# A helical minibinder against a LuxR-family regulatory protein

The binder covered a mixed surface of helices, strands and loops on its target, a bacterial regulatory protein of the LuxR family from Enterobacteriaceae. Aromatic and aliphatic side chains made up much of this surface, alongside exposed backbone and a few charges.

Target sequence: MLKIKNDYFTLSVDLSSGRLTRKEKEIIRLLLAGYDAMTVSILTERSVKTVSTQKLSAYKKLGVKSDLTLFPVLIKRWGMQVSCHTQPLISGRPADAGSDLTHESGQ

Starting binder, 80 residues: SAEERAREMIRFGRTPIGLIRGVLEEGDAELRRRVLRAVDAMLGDAEALAEAATDEEIRRHLRRLMRRLRRLRRRLRAAQ

At the start, the binder's first helix ran past target Phe9, Leu11, Phe71 and the stretch from Leu32 to Asp36. Its second helix met target Tyr8 and residues from Val82 to Leu89. All structures and binding changes described here came from computational prediction, and none was measured. Each candidate was made from, and compared with, the best design so far, called the baseline.

## 1. Gly18→Ala + Leu31→Tyr

The candidate carrying Gly18→Ala + Leu31→Tyr was predicted to bind better and became the baseline. In the first helix, alanine rested against target Phe71, which glycine had only grazed. In the second, leucine had reached just target Val82, whereas tyrosine also covered Ile75, Met80 and Gln81 and hydrogen-bonded to the Met80 backbone. Either mutation could have helped by burying more surface.

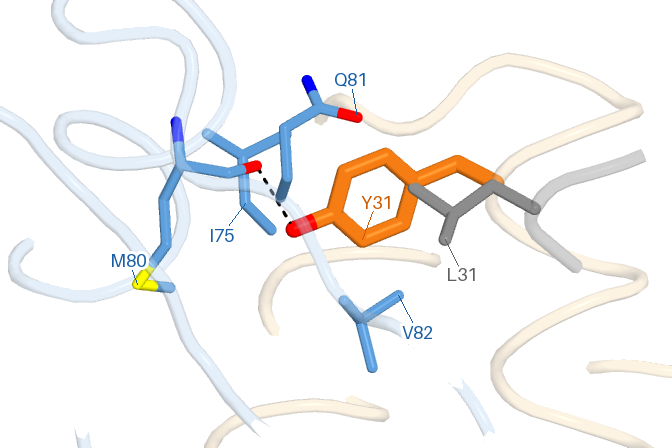
Leu31→Tyr, with the old side chain in gray, the new one in orange, and target Ile75, Met80, Gln81 and Val82 in blue. Throughout, dashed lines are the polar contacts of just the one model drawn; a bond that most other predictions lack is treated as absent in the text.

## 2. Ala18→Val + Tyr31→Arg

With Ala18→Val + Tyr31→Arg, predicted binding was far weaker. The binder could not be placed reliably, leaving only the old contacts to reason from. Arginine may have been a poor partner for nonpolar target Ile75, Met80 and Val82, and valine, which branches close to the backbone, may have sat awkwardly beside target Phe71.

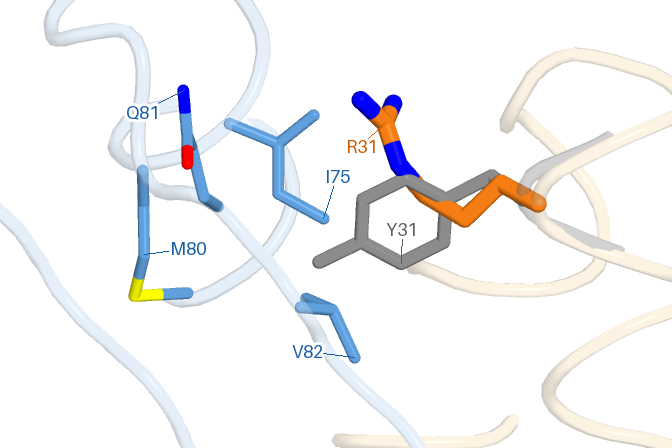
Tyr31→Arg beside target Ile75, Met80, Gln81 and Val82.

## 3. Ala18→Ile + Glu26→Gln

Ala18→Ile + Glu26→Gln underperformed badly in silico and gave no trustworthy complex. Binder Glu26 had lain against target Pro72 and formed a salt bridge with Lys76, which neutral glutamine cannot reproduce. The lost charge, the branched isoleucine near target Phe71, or both could have been responsible.

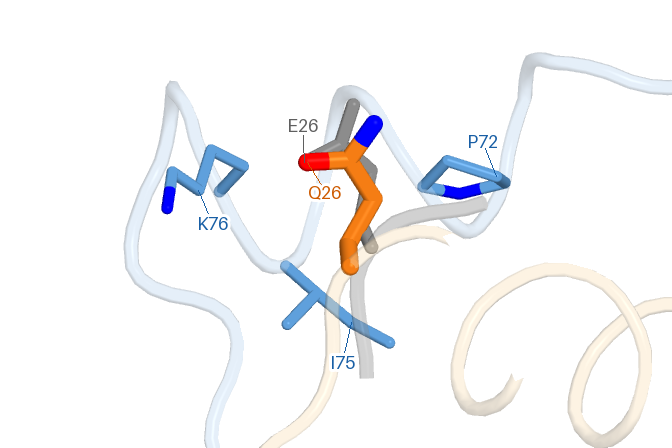
Glu26→Gln with target Pro72, Ile75 and Lys76.

## 4. Phe12→Gln + Met42→Ala

The predicted effect of Phe12→Gln + Met42→Ala was strongly negative, and the binder's position became uncertain. Binder Phe12 had contacted target Ala33 and Tyr35, while binder Met42 had leaned on target Tyr8. Both mutations removed hydrophobic bulk, which probably left these target residues poorly covered.

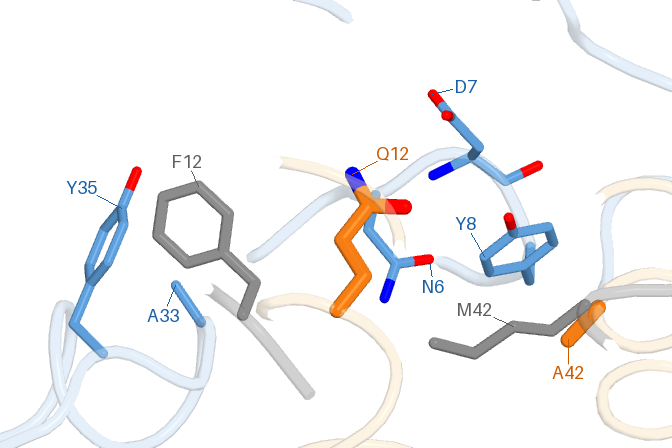
Phe12→Gln + Met42→Ala among target Asn6, Asp7, Tyr8, Ala33 and Tyr35.

## 5. Tyr31→Ala + Ala38→Thr

Tyr31→Ala + Ala38→Thr was predicted to bind much worse, with no dependable arrangement of the two chains. Alanine removed both the ring that had spanned target Ile75 and Val82 and the hydrogen bond to the Met80 backbone. Threonine added a polar, branched group where binder Ala38 had met target Phe9. Either might have unseated the second helix.

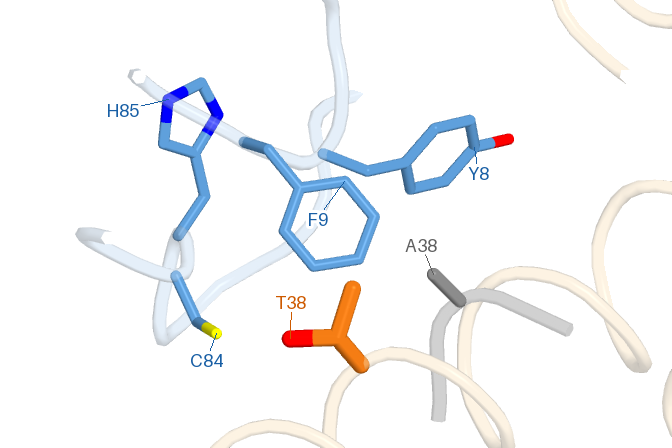
Ala38→Thr near target Tyr8, Phe9, Cys84 and His85.

## 6. Arg5→Lys + Pro16→Gln

Predicted binding was weaker after Arg5→Lys + Pro16→Gln. Lysine reached target Leu89, where the baseline's arginine had no lasting contact, and glutamine met target Phe9 as proline had. Neighboring contacts shifted, with binder Thr15 trading target Phe9 for Gly34. A polar amide may have suited the aromatic ring poorly, though its effect was not separated from the lysine's.

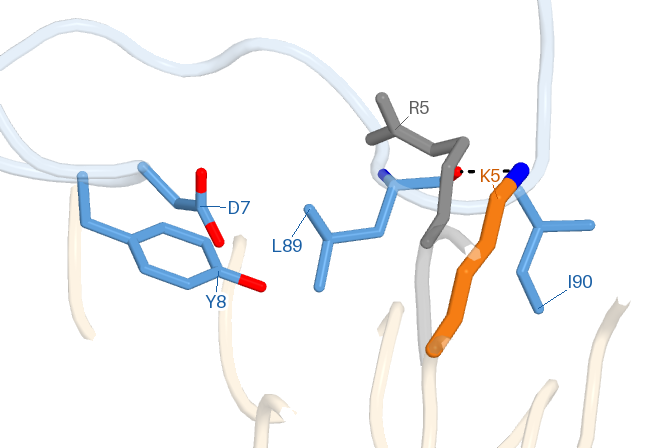
Arg5→Lys with target Asp7, Tyr8, Leu89 and Ile90.

## 7. Arg37→Gly

On its own, Arg37→Gly underperformed the baseline in silico. Arginine had lain against target Cys84, but glycine only brushed Cys84 and Thr86. The cost plausibly came from that lost packing, or from glycine's flexibility loosening the second helix.

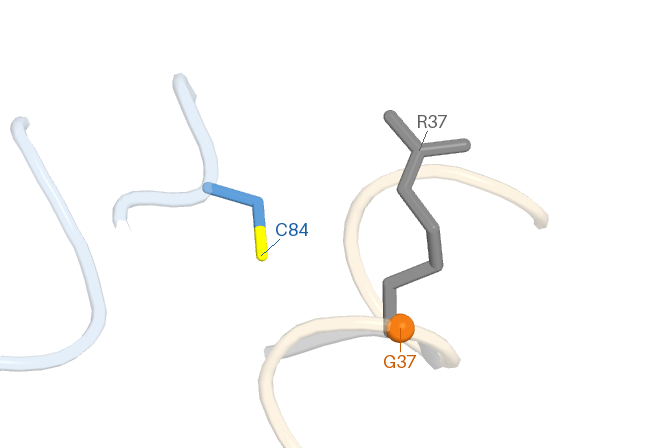
Arg37→Gly next to target Cys84.

## 8. Glu26→Asp + Arg34→Phe

Glu26→Asp + Arg34→Phe had a large negative predicted effect, and no credible binding mode emerged. Aspartate kept the charge but may have been too short to reach target Lys76. Phenylalanine might still have covered target Val82, yet its ring could not replace the hydrogen bond from binder Arg34 to target Gln81.

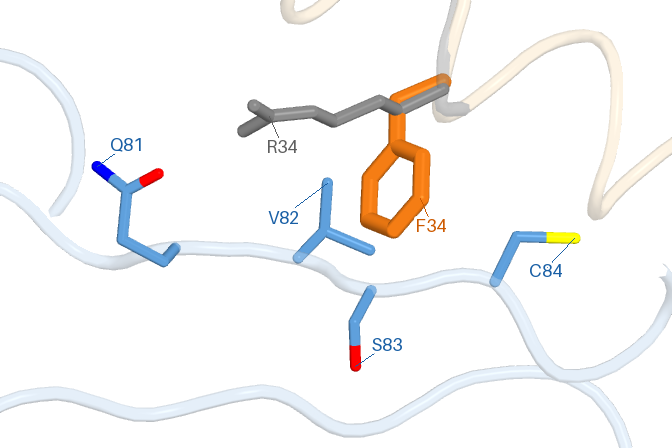
Arg34→Phe, with the variant laid onto the earlier design's pose, beside target Gln81, Val82, Ser83 and Cys84.

## 9. Ala41→Met + Met42→Trp

The candidate with Ala41→Met + Met42→Trp was predicted to bind far worse. Alanine had only skimmed target Tyr8, and the new methionine reached target Thr86. Tryptophan kept the old contact with target Tyr8 and added Phe9. These gains did not explain the outcome, and showed that more contact need not mean a better prediction.

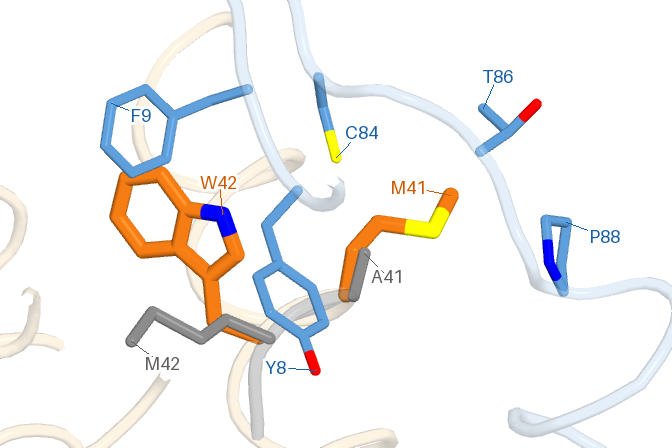
Ala41→Met + Met42→Trp, with the old binder laid onto the new pose, near target Tyr8, Phe9, Cys84, Thr86 and Pro88.

## 10. Tyr31→Ala + Glu47→Asp

Tyr31→Ala + Glu47→Asp left predicted binding much weaker. Alanine held none of tyrosine's contacts with target Ile75, Met80, Gln81 and Val82, although binder Leu19 and Glu26 picked up part of that surface. Binder position 47 had no stable partner before or after, so losing the tyrosine was the likelier cause, though it was not isolated here.

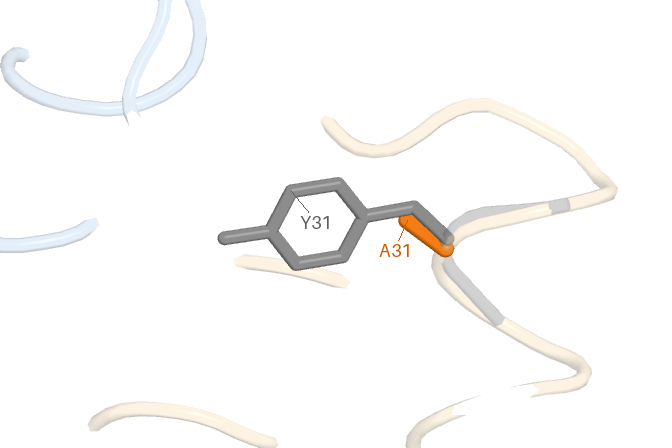
Tyr31→Ala, with the old binder laid onto the new pose and no target residue close enough to be drawn.

## 11. Leu19→Ile

Leu19→Ile underperformed by a wide margin in silico, and the complex could no longer be modelled with confidence. Leucine had extended from the first helix to target Leu11 and Phe71. Isoleucine is equally large and similarly hydrophobic but branches nearer the backbone, which suggested that this site depended on side-chain shape.

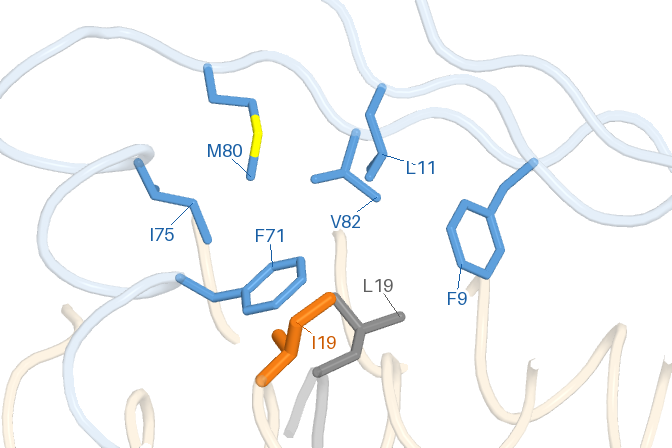
Leu19→Ile among target Phe9, Leu11, Phe71, Ile75, Met80 and Val82.

## 12. Gly22→Tyr + Glu26→Met

For Gly22→Tyr + Glu26→Met, the predicted effect was sharply negative, with no reliable placement of the binder. Its Gly22 had sat just within reach of target Phe71, Pro72 and Ile75, perhaps leaving no room for a ring. Methionine also removed the charge that had paired with target Lys76.

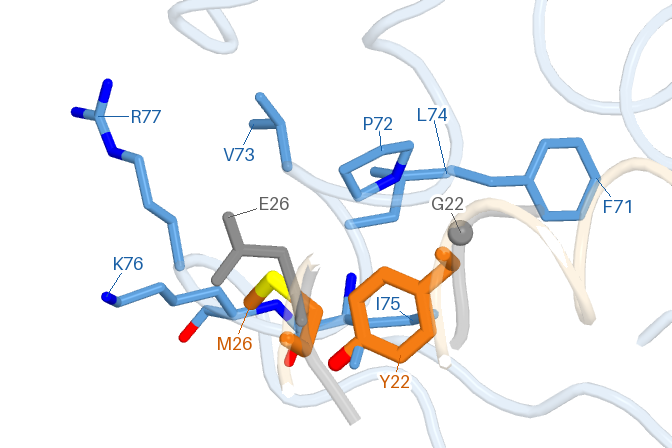
Gly22→Tyr + Glu26→Met, with the variant laid onto the earlier design's pose, against target Phe71 through Arg77.

## 13. Tyr31→Gln

Tyr31→Gln was predicted to bind worse. Glutamine preserved the hydrogen bond to the target Met80 backbone but gave up the packing against Ile75, Met80, Gln81 and Val82, and some first-helix contacts rearranged. As a lone mutation, it suggested that tyrosine's ring contributed something the hydrogen bond alone could not supply.

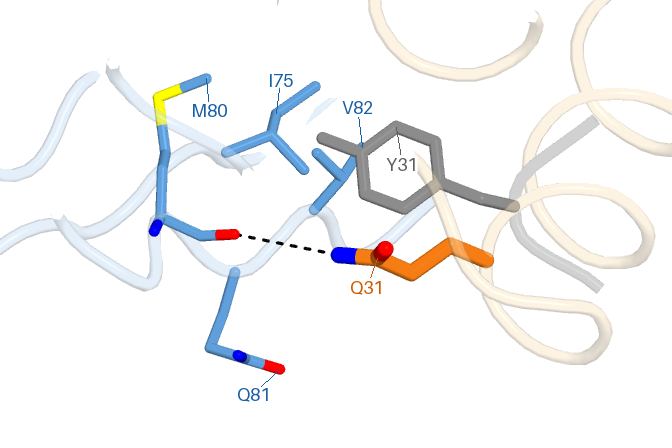
Tyr31→Gln facing target Ile75, Met80, Gln81 and Val82.

## 14. Arg34→Met

Predicted binding became far weaker with Arg34→Met. Methionine stayed against target Val82 and added Ser83, but the hydrogen bond to target Gln81 disappeared, as did the packing of binder Tyr31 against target Met80. New contacts farther along the second helix did not compensate. Arginine's polar, charged tip therefore appeared to matter.

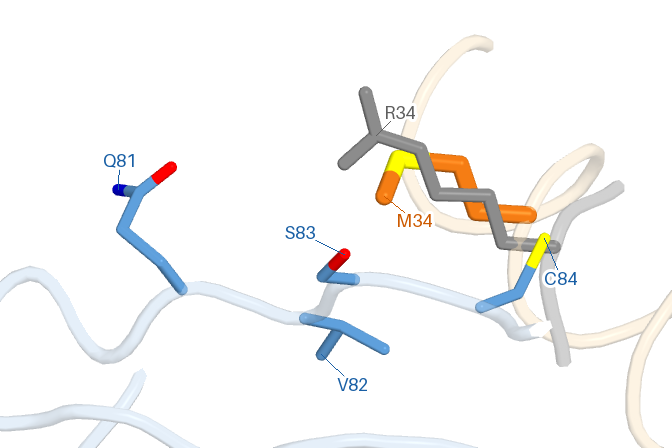
Arg34→Met alongside target Gln81, Val82, Ser83 and Cys84.

## 15. Leu19→Thr

Leu19→Thr greatly underperformed in silico and yielded no convincing complex. Shorter and more polar than leucine, threonine probably could not fill the space by target Leu11 and Phe71. It also shares isoleucine's early branch, so both replacements were consistent with a need for leucine's shape.

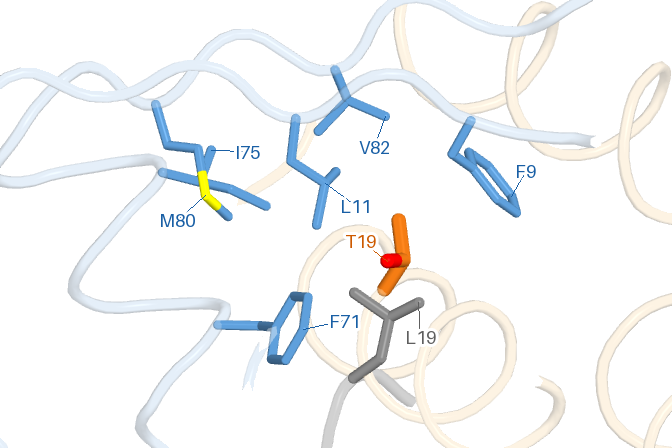
Leu19→Thr among target Phe9, Leu11, Phe71, Ile75, Met80 and Val82.

## 16. Glu8→Arg + Ala18→Leu

Glu8→Arg + Ala18→Leu outperformed in silico the baseline that had stood since candidate 1, and both mutations were carried forward. Glutamate had placed a negative charge near target Asp7, and arginine turned that likely repulsion into a salt bridge. Leucine kept alanine's contact with target Phe71 while offering a larger nonpolar surface.

Neither mutation could be credited alone. Leucine generally suits a helix better than the valine and isoleucine tried at binder position 18, but those had also come with other mutations.

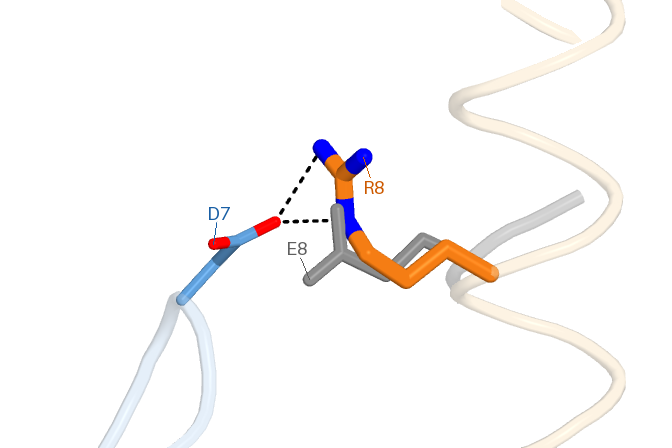
Glu8→Arg opposite target Asp7.

## 17. Pro16→Leu

The predicted effect of Pro16→Leu was positive, making this candidate the baseline. Leucine contacted target Phe9, as proline had. Binder Arg11 gained contacts with target Ala33 and Gly34 and a hydrogen bond to Tyr35. Meanwhile, binder Arg8 lost its salt bridge, binder Phe12 left target Tyr35, and binder Thr15 lost its hydrogen bond to the target Ala33 backbone.

Removing proline may have regularized the first helix. Glutamine had also removed it, in the paired mutations of candidate 6, so leucine's hydrophobic match to the ring plausibly mattered too.

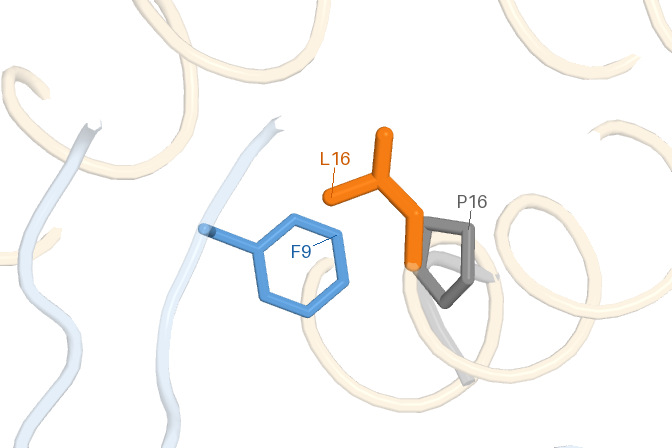
Pro16→Leu, with the old binder laid onto the new pose, beside target Phe9.

## 18. Arg14→Asn + Ala41→Lys

Predicted binding was essentially unchanged by Arg14→Asn + Ala41→Lys, and the baseline was kept. Asparagine lost arginine's hydrogen bond to the target Gly34 backbone, while lysine settled against target Tyr8, which alanine had scarcely reached. The loss and gain may have cancelled, or both may have mattered little.

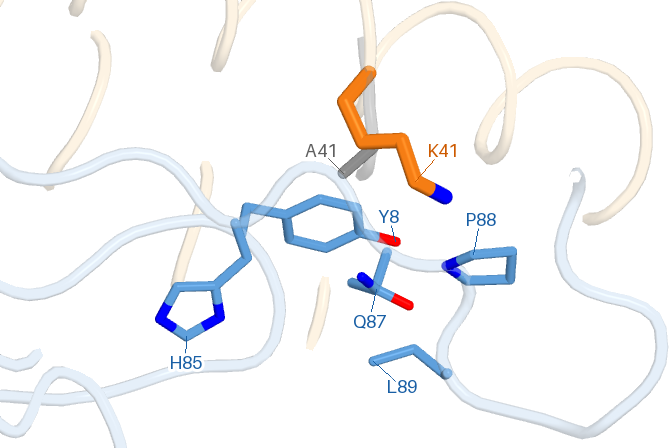
Ala41→Lys near target Tyr8, His85, Gln87, Pro88 and Leu89.

## The resulting design

Candidate 17 was the best overall, differing from the start by Glu8→Arg + Pro16→Leu + Gly18→Leu + Leu31→Tyr. It was predicted to bind far better than the starting binder, and its interface was modelled with confidence.

Final binder: SAEERARRMIRFGRTLILLIRGVLEEGDAEYRRRVLRAVDAMLGDAEALAEAATDEEIRRHLRRLMRRLRRLRRRLRAAQ

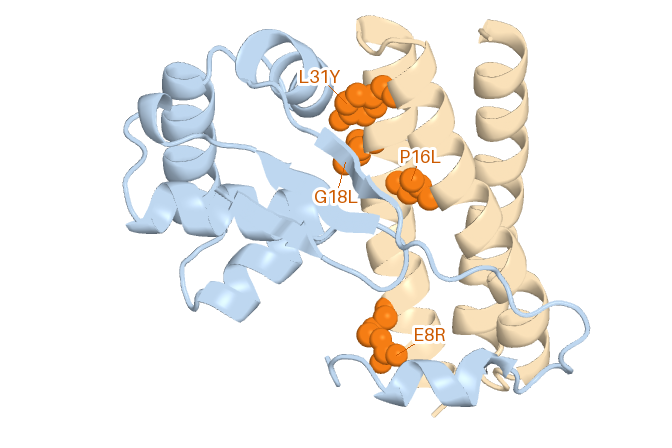
The whole final complex, with the target in pale blue, the binder in pale orange and the side chains that differ from the start as orange spheres.

## What the predictions favored

Along the binder's first helix, the predictions favored leucines at positions 16, 18 and 19, covering target Phe9, Leu11, Phe71 and Val82. Lone mutations supported positions 16 and 19, while the evidence for 18 came only from pairs. Nearby, binder Thr15, which was never varied, hydrogen-bonded to the backbone of target Leu32 and Gly34.

On the second helix, they favored side chains that combined packing with a hydrogen bond: binder Tyr31 over target Ile75 and Met80 to Val82, and binder Arg34 at target Gln81 and Val82. Binder Arg37 was also preferred to glycine beside target Cys84.

Paired mutations gave more tentative support to binder Glu26 opposite target Lys76, to hydrophobic binder Phe12 and Met42 around target Tyr8, and to avoiding a negative charge at binder position 8, near target Asp7.

The clearest things to avoid in the binder were early-branching side chains at position 19, loss of the ring at 31 and a nonpolar replacement at 34. Large aromatics at 22 and 42 were also suspect, since each appeared in a pair with far weaker predicted binding.